# A nanobody against a Gemmatimonadota carboxypeptidase-like regulatory domain-containing protein

The starting design was a 119-residue nanobody that laid its CDR3 loop along a strand of the target, with framework residues meeting the surface nearby. The target sequence came from a carboxypeptidase-like regulatory domain-containing protein of a Gemmatimonadota bacterium. All structures and outcomes here were computed, and none was confirmed by experiment.

Target: MIRDWLRGAFRASLTTAGLTLLAVGPLFGQASTGKIQGRVTDAGTGAPVSGAQVLVDGSTLGNLTNDQGFYFINEVPAGLQNVRAQFIGYRPFVIEGQRILAGQTTTLNFELEQTAV

Starting design: QVKLQESGGGLVQPGESLTLSCAVSVRSLSLYSLGWYRQAPGKQREMVASISSGGSTEYLDSVKGRFTVSRDNTKNTVKLQMNSLKPEDTAIYYCNAIFKSGGNLLFYWGQGTQVTVSS

A model of the two together, with the target as the first chain:
């Protein structure tokens, strides 16, 4: 008896709350990108790798590391991204399935292994 | 839209030479850094050679002295001269162009051309 009455009222409230949740969905369109930053280092020595390329795979976005091995990439689409670090003489490395949050900065660090000559 | 098209790949014998060419569909190639990458079967793509917008070059150690990258900004082309080819040079070769925009770099890739050096 109480269960049936509460089910009716809660279902109406749940539909209103559910509609509210659905209405919040369109508001996500305001901020659809985040930022990536981090450092690229030599895996053997720990030294910074200057001029390394860091790329968001499946896009054109990327940047280079500075003299201290730091980089940043702006305006990265939110969601799951594959992020690649590469440099001449090093084995490329990919961080797969990295979640990028809109309006936030994600830190990704890379330790690259030199290729055998 | 920036498009890159490689040509000049093929099957050659050890010690022979090939010239790869890449046509880059842009208004001003002088604004781009350019490069060549390769991917052998079962391996990740590796940088082989690069040439900056100012003409500075860099090479993978294993190809240094054998390969030469060049650019022609009037013909919108980048070339890779490959001399003294070895079986370990067998790969798909990709042309790459890099443009600076709004604090980011934009990376553009070709479809690749196969180079096979028989053993």
């Amino acid at each position: 008896m109480i269960r049936d009455w509460l089910r009716g009222a809660f279902r109406a409230s749940l539909t209103t709350a559910g509609l509210t949740l659905l209405a919040v969905g369109p508001l996500f369109g305001q901020a659809s990108t985040g930022k990536i930053q981090g450092r690229v280092t030599d895996a053997g020595t720990g030294a910074p790798v200057s001029g390394a390329q860091v790329l968001v795979d499946g896009s054109t976005l990327g940047n280079l590391t500075n003299d201290q091995g730091f980089y940043f990439i702006n305006e990265v689409p939110a969601g799951l991204q594959n992020v690649r670090a590469q440099f001449i003489g090093y084995r490329p490395f990919v961080i797969e399935g990295q979640r990028i949050l809109a309006g936030q900065t994600t830190t990704l660090n890379f330790e690259l292994e030199q290729t055998a000559v | 839209q920036v498009k890159l098209q490689e040509s000049g790949g093929g099957l050659v014998q050890p010690g022979e030479s090939l010239t790869l060419s890449c046509a880059v569909s842009v208004r001003s190639l002088s604004l781009y850094s350019l490069g060549w990458y390769r991917q052998a079967p079962g391996k990740q793509r590796e940088m082989v050679a690069s040439i900056s917008s100012g003409g500075s070059t860099e090479y993978l150690d294993s190809v240094k002295g054998r390969f030469t990258v060049s650019r022609d900004n009037t013909k919108n082309t980048v070339k890779l001269q490959m001399n003294s080819l070895k079986p370990e040079d067998t790969a798909i070769y990709y042309c790459n162009a890099i443009f600076k925009s709004g604090g980011n770099l934009l990376f553009y890739w070709g479809q690749g051309t196969q180079v096979t050096v028989s053993s």

Much of the CDR3 attachment ran through the main chain. The backbones of binder L105 and F107 hydrogen-bonded to those of target G62 and T60, and the backbone of binder G103 to target N63. Binder N104 bonded to the backbone of target N74, while binder L106 and Y108 both rested on target T60. From the framework, Y37 bonded to target Q53, Q44 met target R84 and P92, and M47 and L60 covered the target's hydrophobic F87/I88 loop.

## G103L+N104Q+L105T

The first mutant changed three consecutive CDR3 residues: G103 at target N63, N104 at target N74, and L105, which lay against target N63 and L64. Computed binding went down, and the starting sequence remained the working design.

The hydrogen bonds survived, L103 reached target F72, and T105 added a bond to target N63. However, contact with target L64 disappeared, as did the packing of binder Q44 on target P92 and binder L60 on target I88. The losses may have outweighed the gains, but no single change could be blamed.

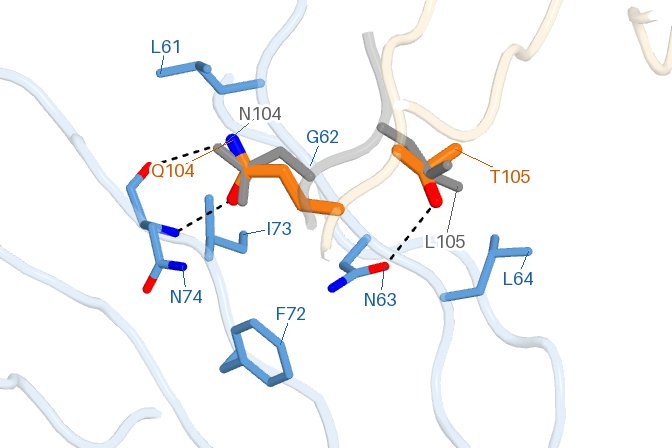
N104Q and L105T are shown by target G62, N63, L64 and N74, with old side chains gray, new ones orange and target residues blue. In every panel, a dashed line is a polar contact in that particular model; the text counts only contacts that most of the models share.

## G102S+L106N+F107H

Binder G102 only grazed target N74, L106 leaned on target T60, and the F107 ring covered target Q53, L55 and G62. The modelled interaction became far weaker, and the mutant could not be placed reliably. Making two hydrophobic side chains more polar plausibly undermined the packing around the paired backbones.

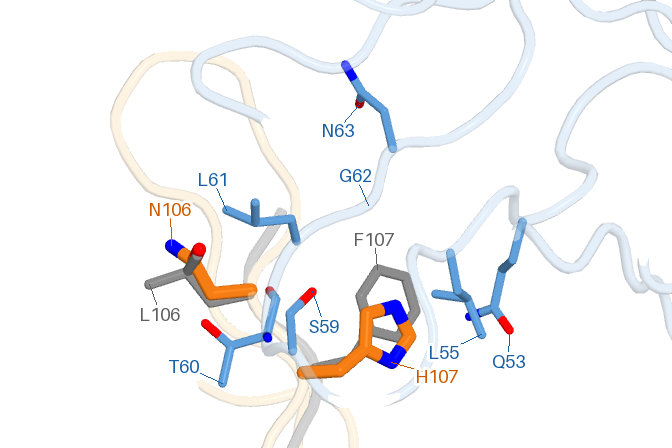
F107H and L106N appear with target Q53, L55, T60 and G62.

## S28N+Y59T+K100P

Neither S28 in CDR1 nor K100 in CDR3 touched the target consistently, and Y59 in CDR2 just brushed target I88. This mutant outperformed the start in silico and became the working design.

N28 and P100 likewise made no lasting contact, and T59 stayed marginal, so the contacts did not explain the gain. Proline restricts the backbone and might have helped shape CDR3, though that change was not isolated.

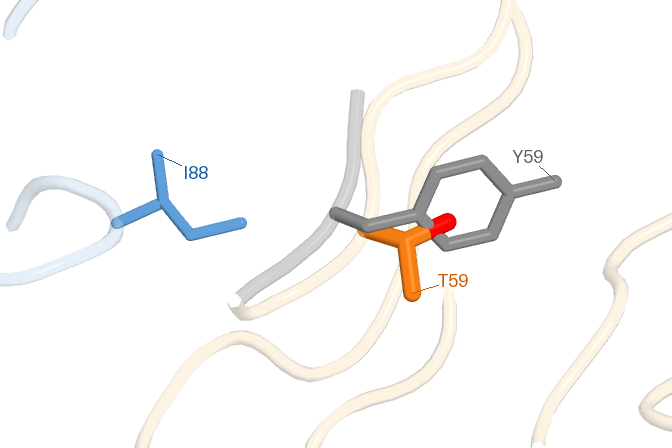
Y59T is shown beside target I88.

## I98M+L105I+Y108R

In CDR3, I98 skimmed target Q53, L105 contacted target N63 and L64, and Y108 rested on target T60. Together these changes were predicted to impair binding, and they were dropped.

M98 now settled against target Q53 and R108 still met T60, while I105 kept its backbone bond but lost target L64. Elsewhere, binder E58 and L106 gained packing on target I88 and L61, and binder Q44 lost target P92. Added contacts evidently did not guarantee a better fit.

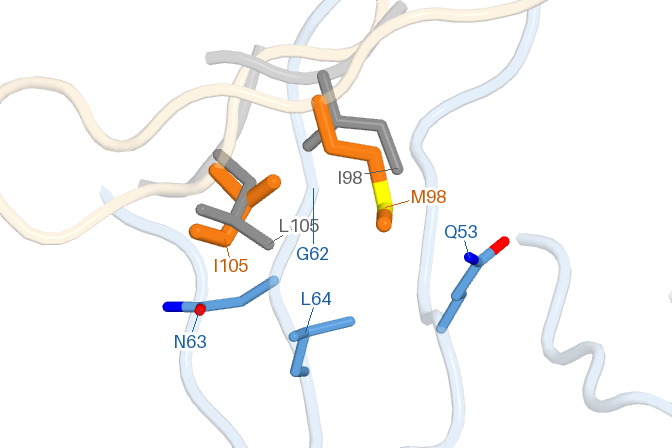
L105I and I98M are drawn with target Q53, G62, N63 and L64.

## L106G+F107Y+Y108R

All three binder residues engaged target T60, L106 and Y108 by packing and F107 through its backbone, with its ring over target Q53, L55 and G62. Computed binding fell sharply. No dependable pose emerged, probably because so much of the packing around T60 was altered at once.

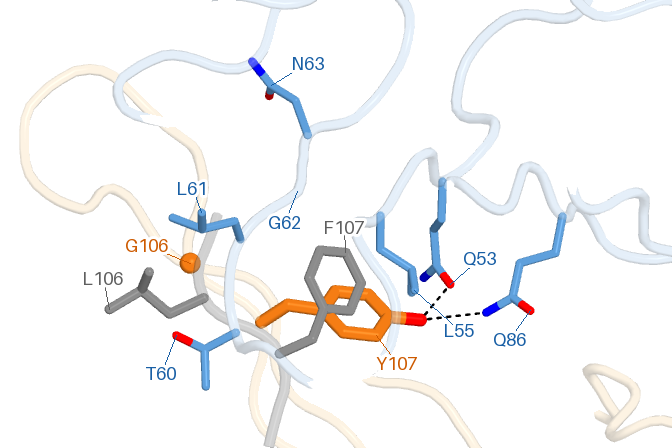
F107Y and L106G are shown among target Q53, L55, T60 and Q86.

## L106G

This mutant removed only the leucine side chain that lay on target T60. It underperformed the working design by a wide margin in silico.

The nanobody adopted a different pose, in which G106 made only glancing contact with target Q53 and Q86. Glycine both removes packing surface and loosens the backbone, so the leucine probably helped hold CDR3 in register. This change alone might have sufficed to undo the preceding mutant.

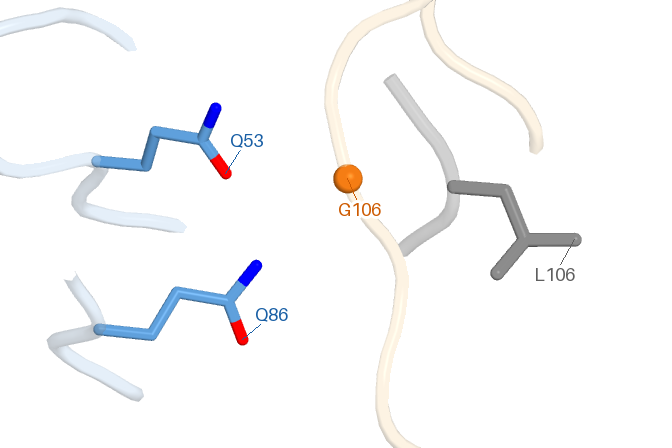
L106G appears near target Q53 and Q86, with the old binder laid onto the new pose.

## G103Y+N104D+F107H

In the working design, G103 bonded through its backbone to target N63, N104 nestled against target I73 and N74, and F107 covered the patch around target L55. The modelled interaction was much weaker after these changes, with no trustworthy placement. Bulk replacing glycine, an aspartate lacking the amide's hydrogen-bond donor, and a more polar ring could each have contributed.

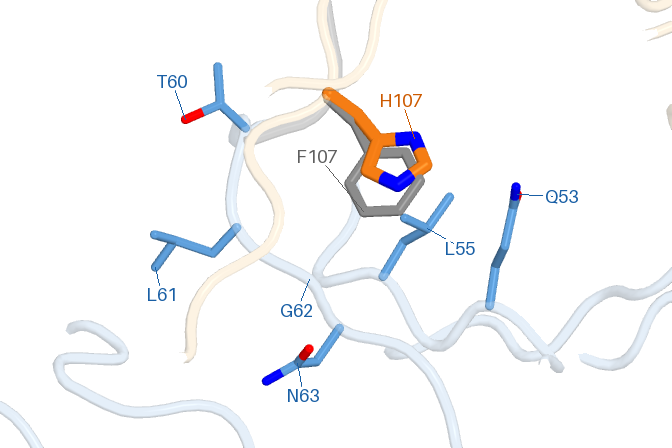
F107H is shown with target Q53, L55 and G62, the mutant laid onto the earlier design's pose.

## N104R

Binder N104 touched target I73 and N74 and hydrogen-bonded to the N74 backbone. Arginine here was predicted to impair binding severely, and the complex had no well-defined arrangement. As a lone change, it showed that this position was sensitive. A short amide probably reached the target backbone at a distance that a long, charged side chain could not match.

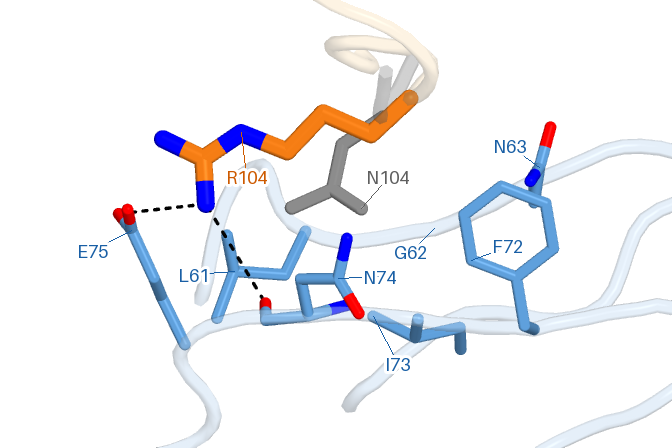
N104R is drawn beside target I73, N74 and E75.

## T59Y

This change restored the original tyrosine at binder position 59, where threonine only brushed target I88. Computed binding was essentially unchanged, and the working design kept T59.

The tyrosine was just as peripheral. This suggested that the earlier gain from S28N+Y59T+K100P came from S28N, K100P or both.

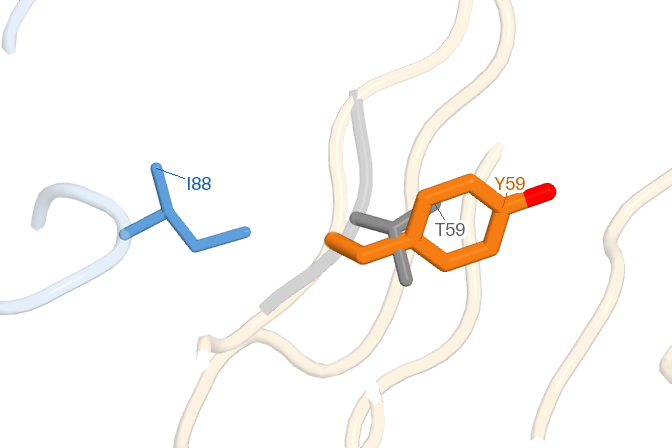
T59Y appears next to target I88.

## E58Y+T59Y+N104Q

Binder E58 and T59 sat at the fringe of target I88, while N104 held target I73 and N74. The mutant underperformed heavily in silico and gave no reliable pose.

Since T59Y alone had been neutral, suspicion fell on the other two changes. Glutamine had preserved the bond to target N74 in the first mutant, so its extra length was not clearly the whole explanation.

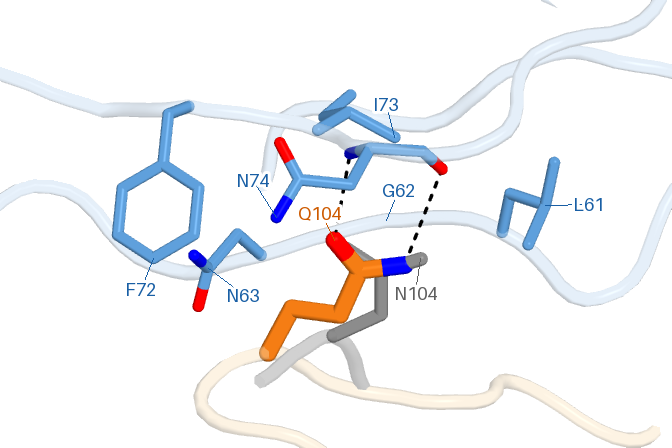
N104Q is shown with target F72, I73 and N74.

## G103Y+N104D+F107R

These changes involved binder G103 at target N63, N104 at target I73 and N74, and F107 over target Q53, L55 and G62. Computed binding dropped steeply, leaving the placement uncertain. Arginine seemed a poor match for a patch that had held a nonpolar ring, but G103Y+N104D, shared with an earlier mutant that fared similarly, could equally have been responsible.

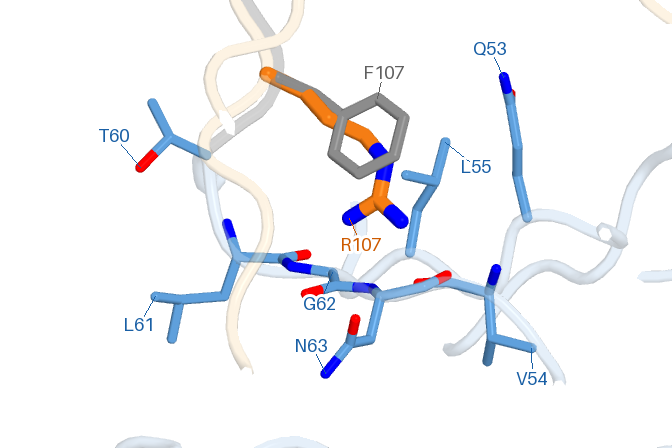
F107R appears with target Q53, L55 and G62, the mutant superposed on the earlier design's pose.

## L105R+F107L+Y108L

Binder L105 and F107 supplied the backbone pairing with target G62 and T60, and Y108 lay against T60. The modelled interaction weakened greatly, and no convincing pose was found. Leucine is hydrophobic but lacks a flat aromatic face, so losing both rings may have mattered, as may the long, charged residue at 105.

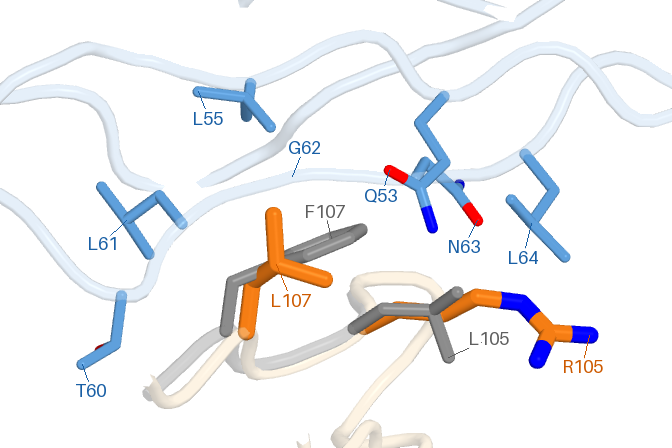
F107L and L105R are drawn with target L55, T60, G62, N63 and L64.

## L105A

Here the leucine that touched target N63 and L64, and paired with the G62 backbone, was trimmed to alanine. Computed binding went up, and L105A joined the working design.

A105 kept the backbone bond and the contact with target N63. It gave up target L64, and binder Q44 lost its hydrogen bond to target R84, so neither interaction appeared essential. No new contact explained the gain. Perhaps a small side chain let the backbones sit together more comfortably than leucine, or the threonine, isoleucine and arginine tried in combinations.

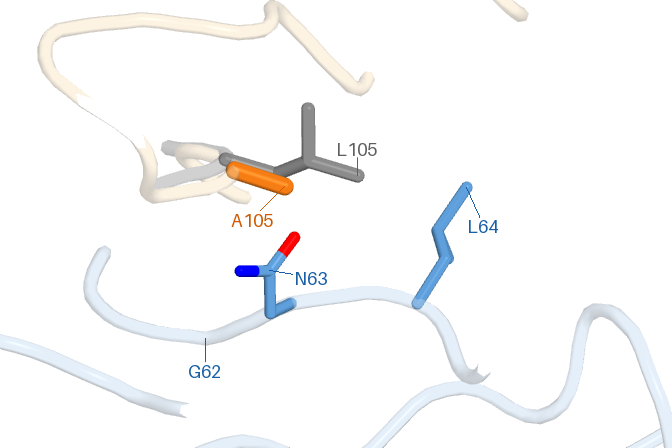
L105A is shown against target G62, N63 and L64.

## S33A+E58L+F99L

Binder S33 and F99 had no persistent target contact, and E58 only just reached target I88. The modelled interaction grew stronger, and all three changes were carried forward.

L58 now lay against both F87 and I88 of the target, while A33 and L99 still made no steady contact. Replacing a carboxylate with leucine beside a hydrophobic loop was the most plausible explanation, although E58L was never tested alone.

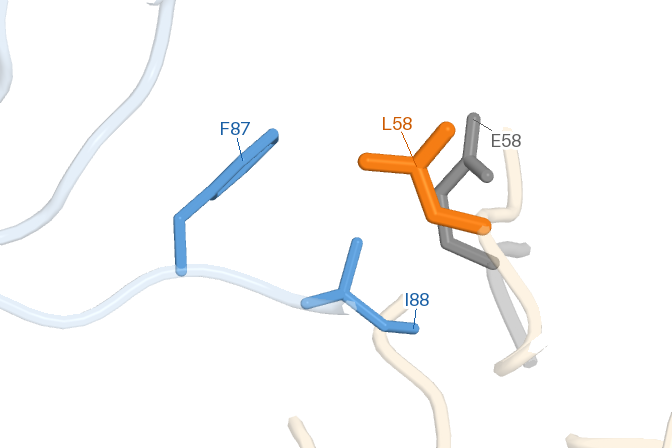
E58L appears beside target F87 and I88.

## T59D+N96R+N104Y

Binder T59 grazed target I88, N96 had no regular partner on the target, and N104 still engaged target I73 and N74. This combination was predicted to impair binding greatly, and its pose was unresolved. As with arginine, a bulky replacement at 104 probably disrupted the fit at target N74, though the two new charges could also have contributed.

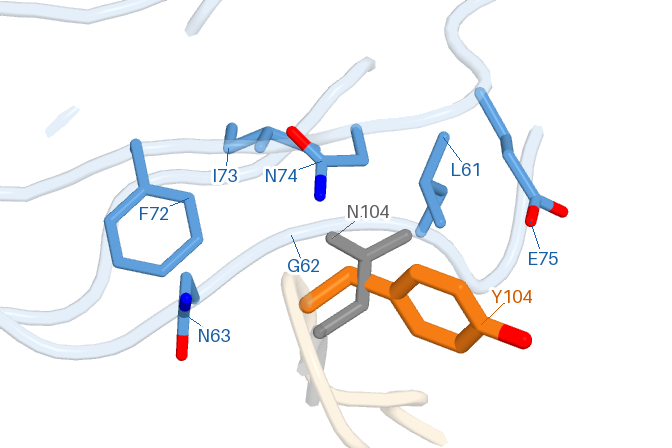
N104Y is drawn with target I73, N74 and E75.

## F107Y

This change added a hydroxyl to the binder ring that now contacted target Q53, L55, G62 and N63. Computed binding fell far below that of the working design.

Y107 retained the backbone bond to target T60 and most of the packing, trading its packing on target N63 for a hydrogen bond to that residue's backbone. These contacts did not account for so large a loss. The hydroxyl may have been costly to bury, consistent with the poor showing of every mutant that replaced this phenylalanine.

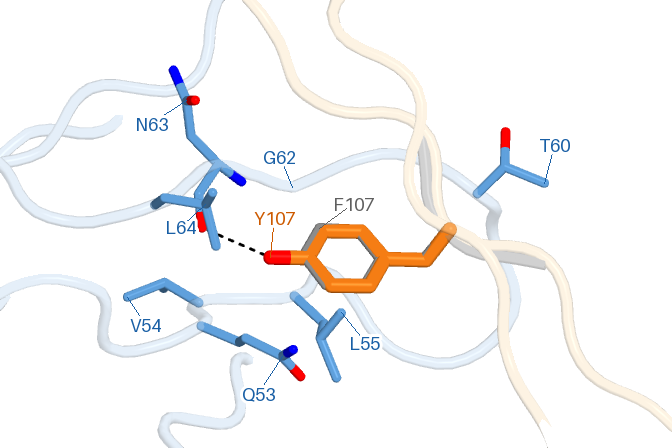
F107Y is shown among target Q53, L55, T60, G62 and N63.

## Y108K

Binder Y108 rested on target T60. With lysine in its place, the mutant underperformed markedly in silico and was not kept.

K108 still touched T60, and binder N104 even gained contact with target L61, so the contacts offered no clear cause. A broad ring may have covered T60 or supported CDR3 better than lysine, or than the arginine and leucine tried in combinations.

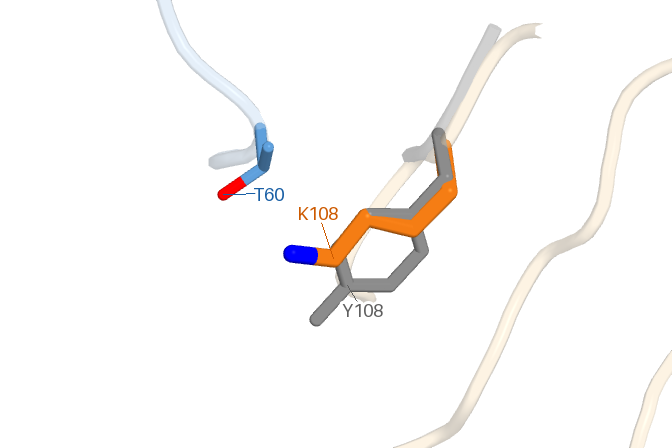
Y108K appears next to target T60.

## The final design: S28N+S33A+E58L+Y59T+F99L+K100P+L105A

The best design combined S28N+Y59T+K100P, L105A and S33A+E58L+F99L. It far outperformed the start in silico, and its interface was predicted with confidence.

Final design: QVKLQESGGGLVQPGESLTLSCAVSVRNLSLYALGWYRQAPGKQREMVASISSGGSTLTLDSVKGRFTVSRDNTKNTVKLQMNSLKPEDTAIYYCNAILPSGGNALFYWGQGTQVTVSS

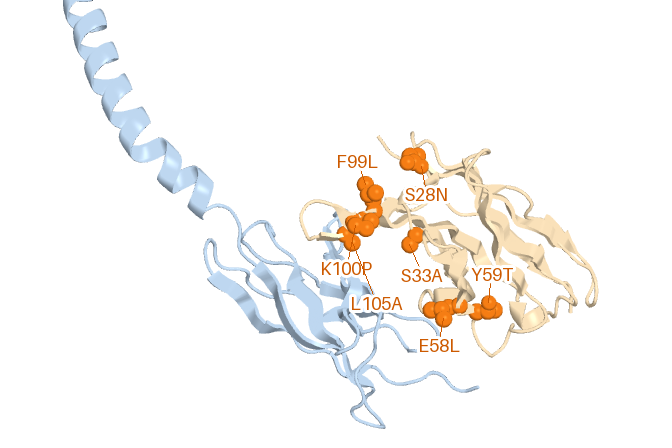
The final complex is shown with the target pale blue, the binder pale orange and the side chains that differ from the start as orange spheres.

## What this target wants from a binder

The predictions favored a CDR3 that paired its backbone with target T60 and G62 and bonded to N63. Along that binder segment, they preferred asparagine at 104 for the target N74 backbone, a small alanine at 105, leucine at 106 and tyrosine at 108 against target T60, and phenylalanine at 107 over target Q53, L55 and G62. Glycine remained at 103, although alternatives were tried only in combinations.

Beside this strand, the favored design covered the target's F87/I88 loop with hydrophobic binder residues M47, L58 and L60, while binder Y37 hydrogen-bonded to target Q53 and Q86. Binder position 59 accepted threonine or tyrosine about equally.

The clearest things to avoid in the binder were arginine at 104, glycine at 106, tyrosine at 107 and lysine at 108, each of which alone sharply lowered computed binding. Preserving the fit of this segment counted for more in the predictions than adding hydrogen bonds or contacts.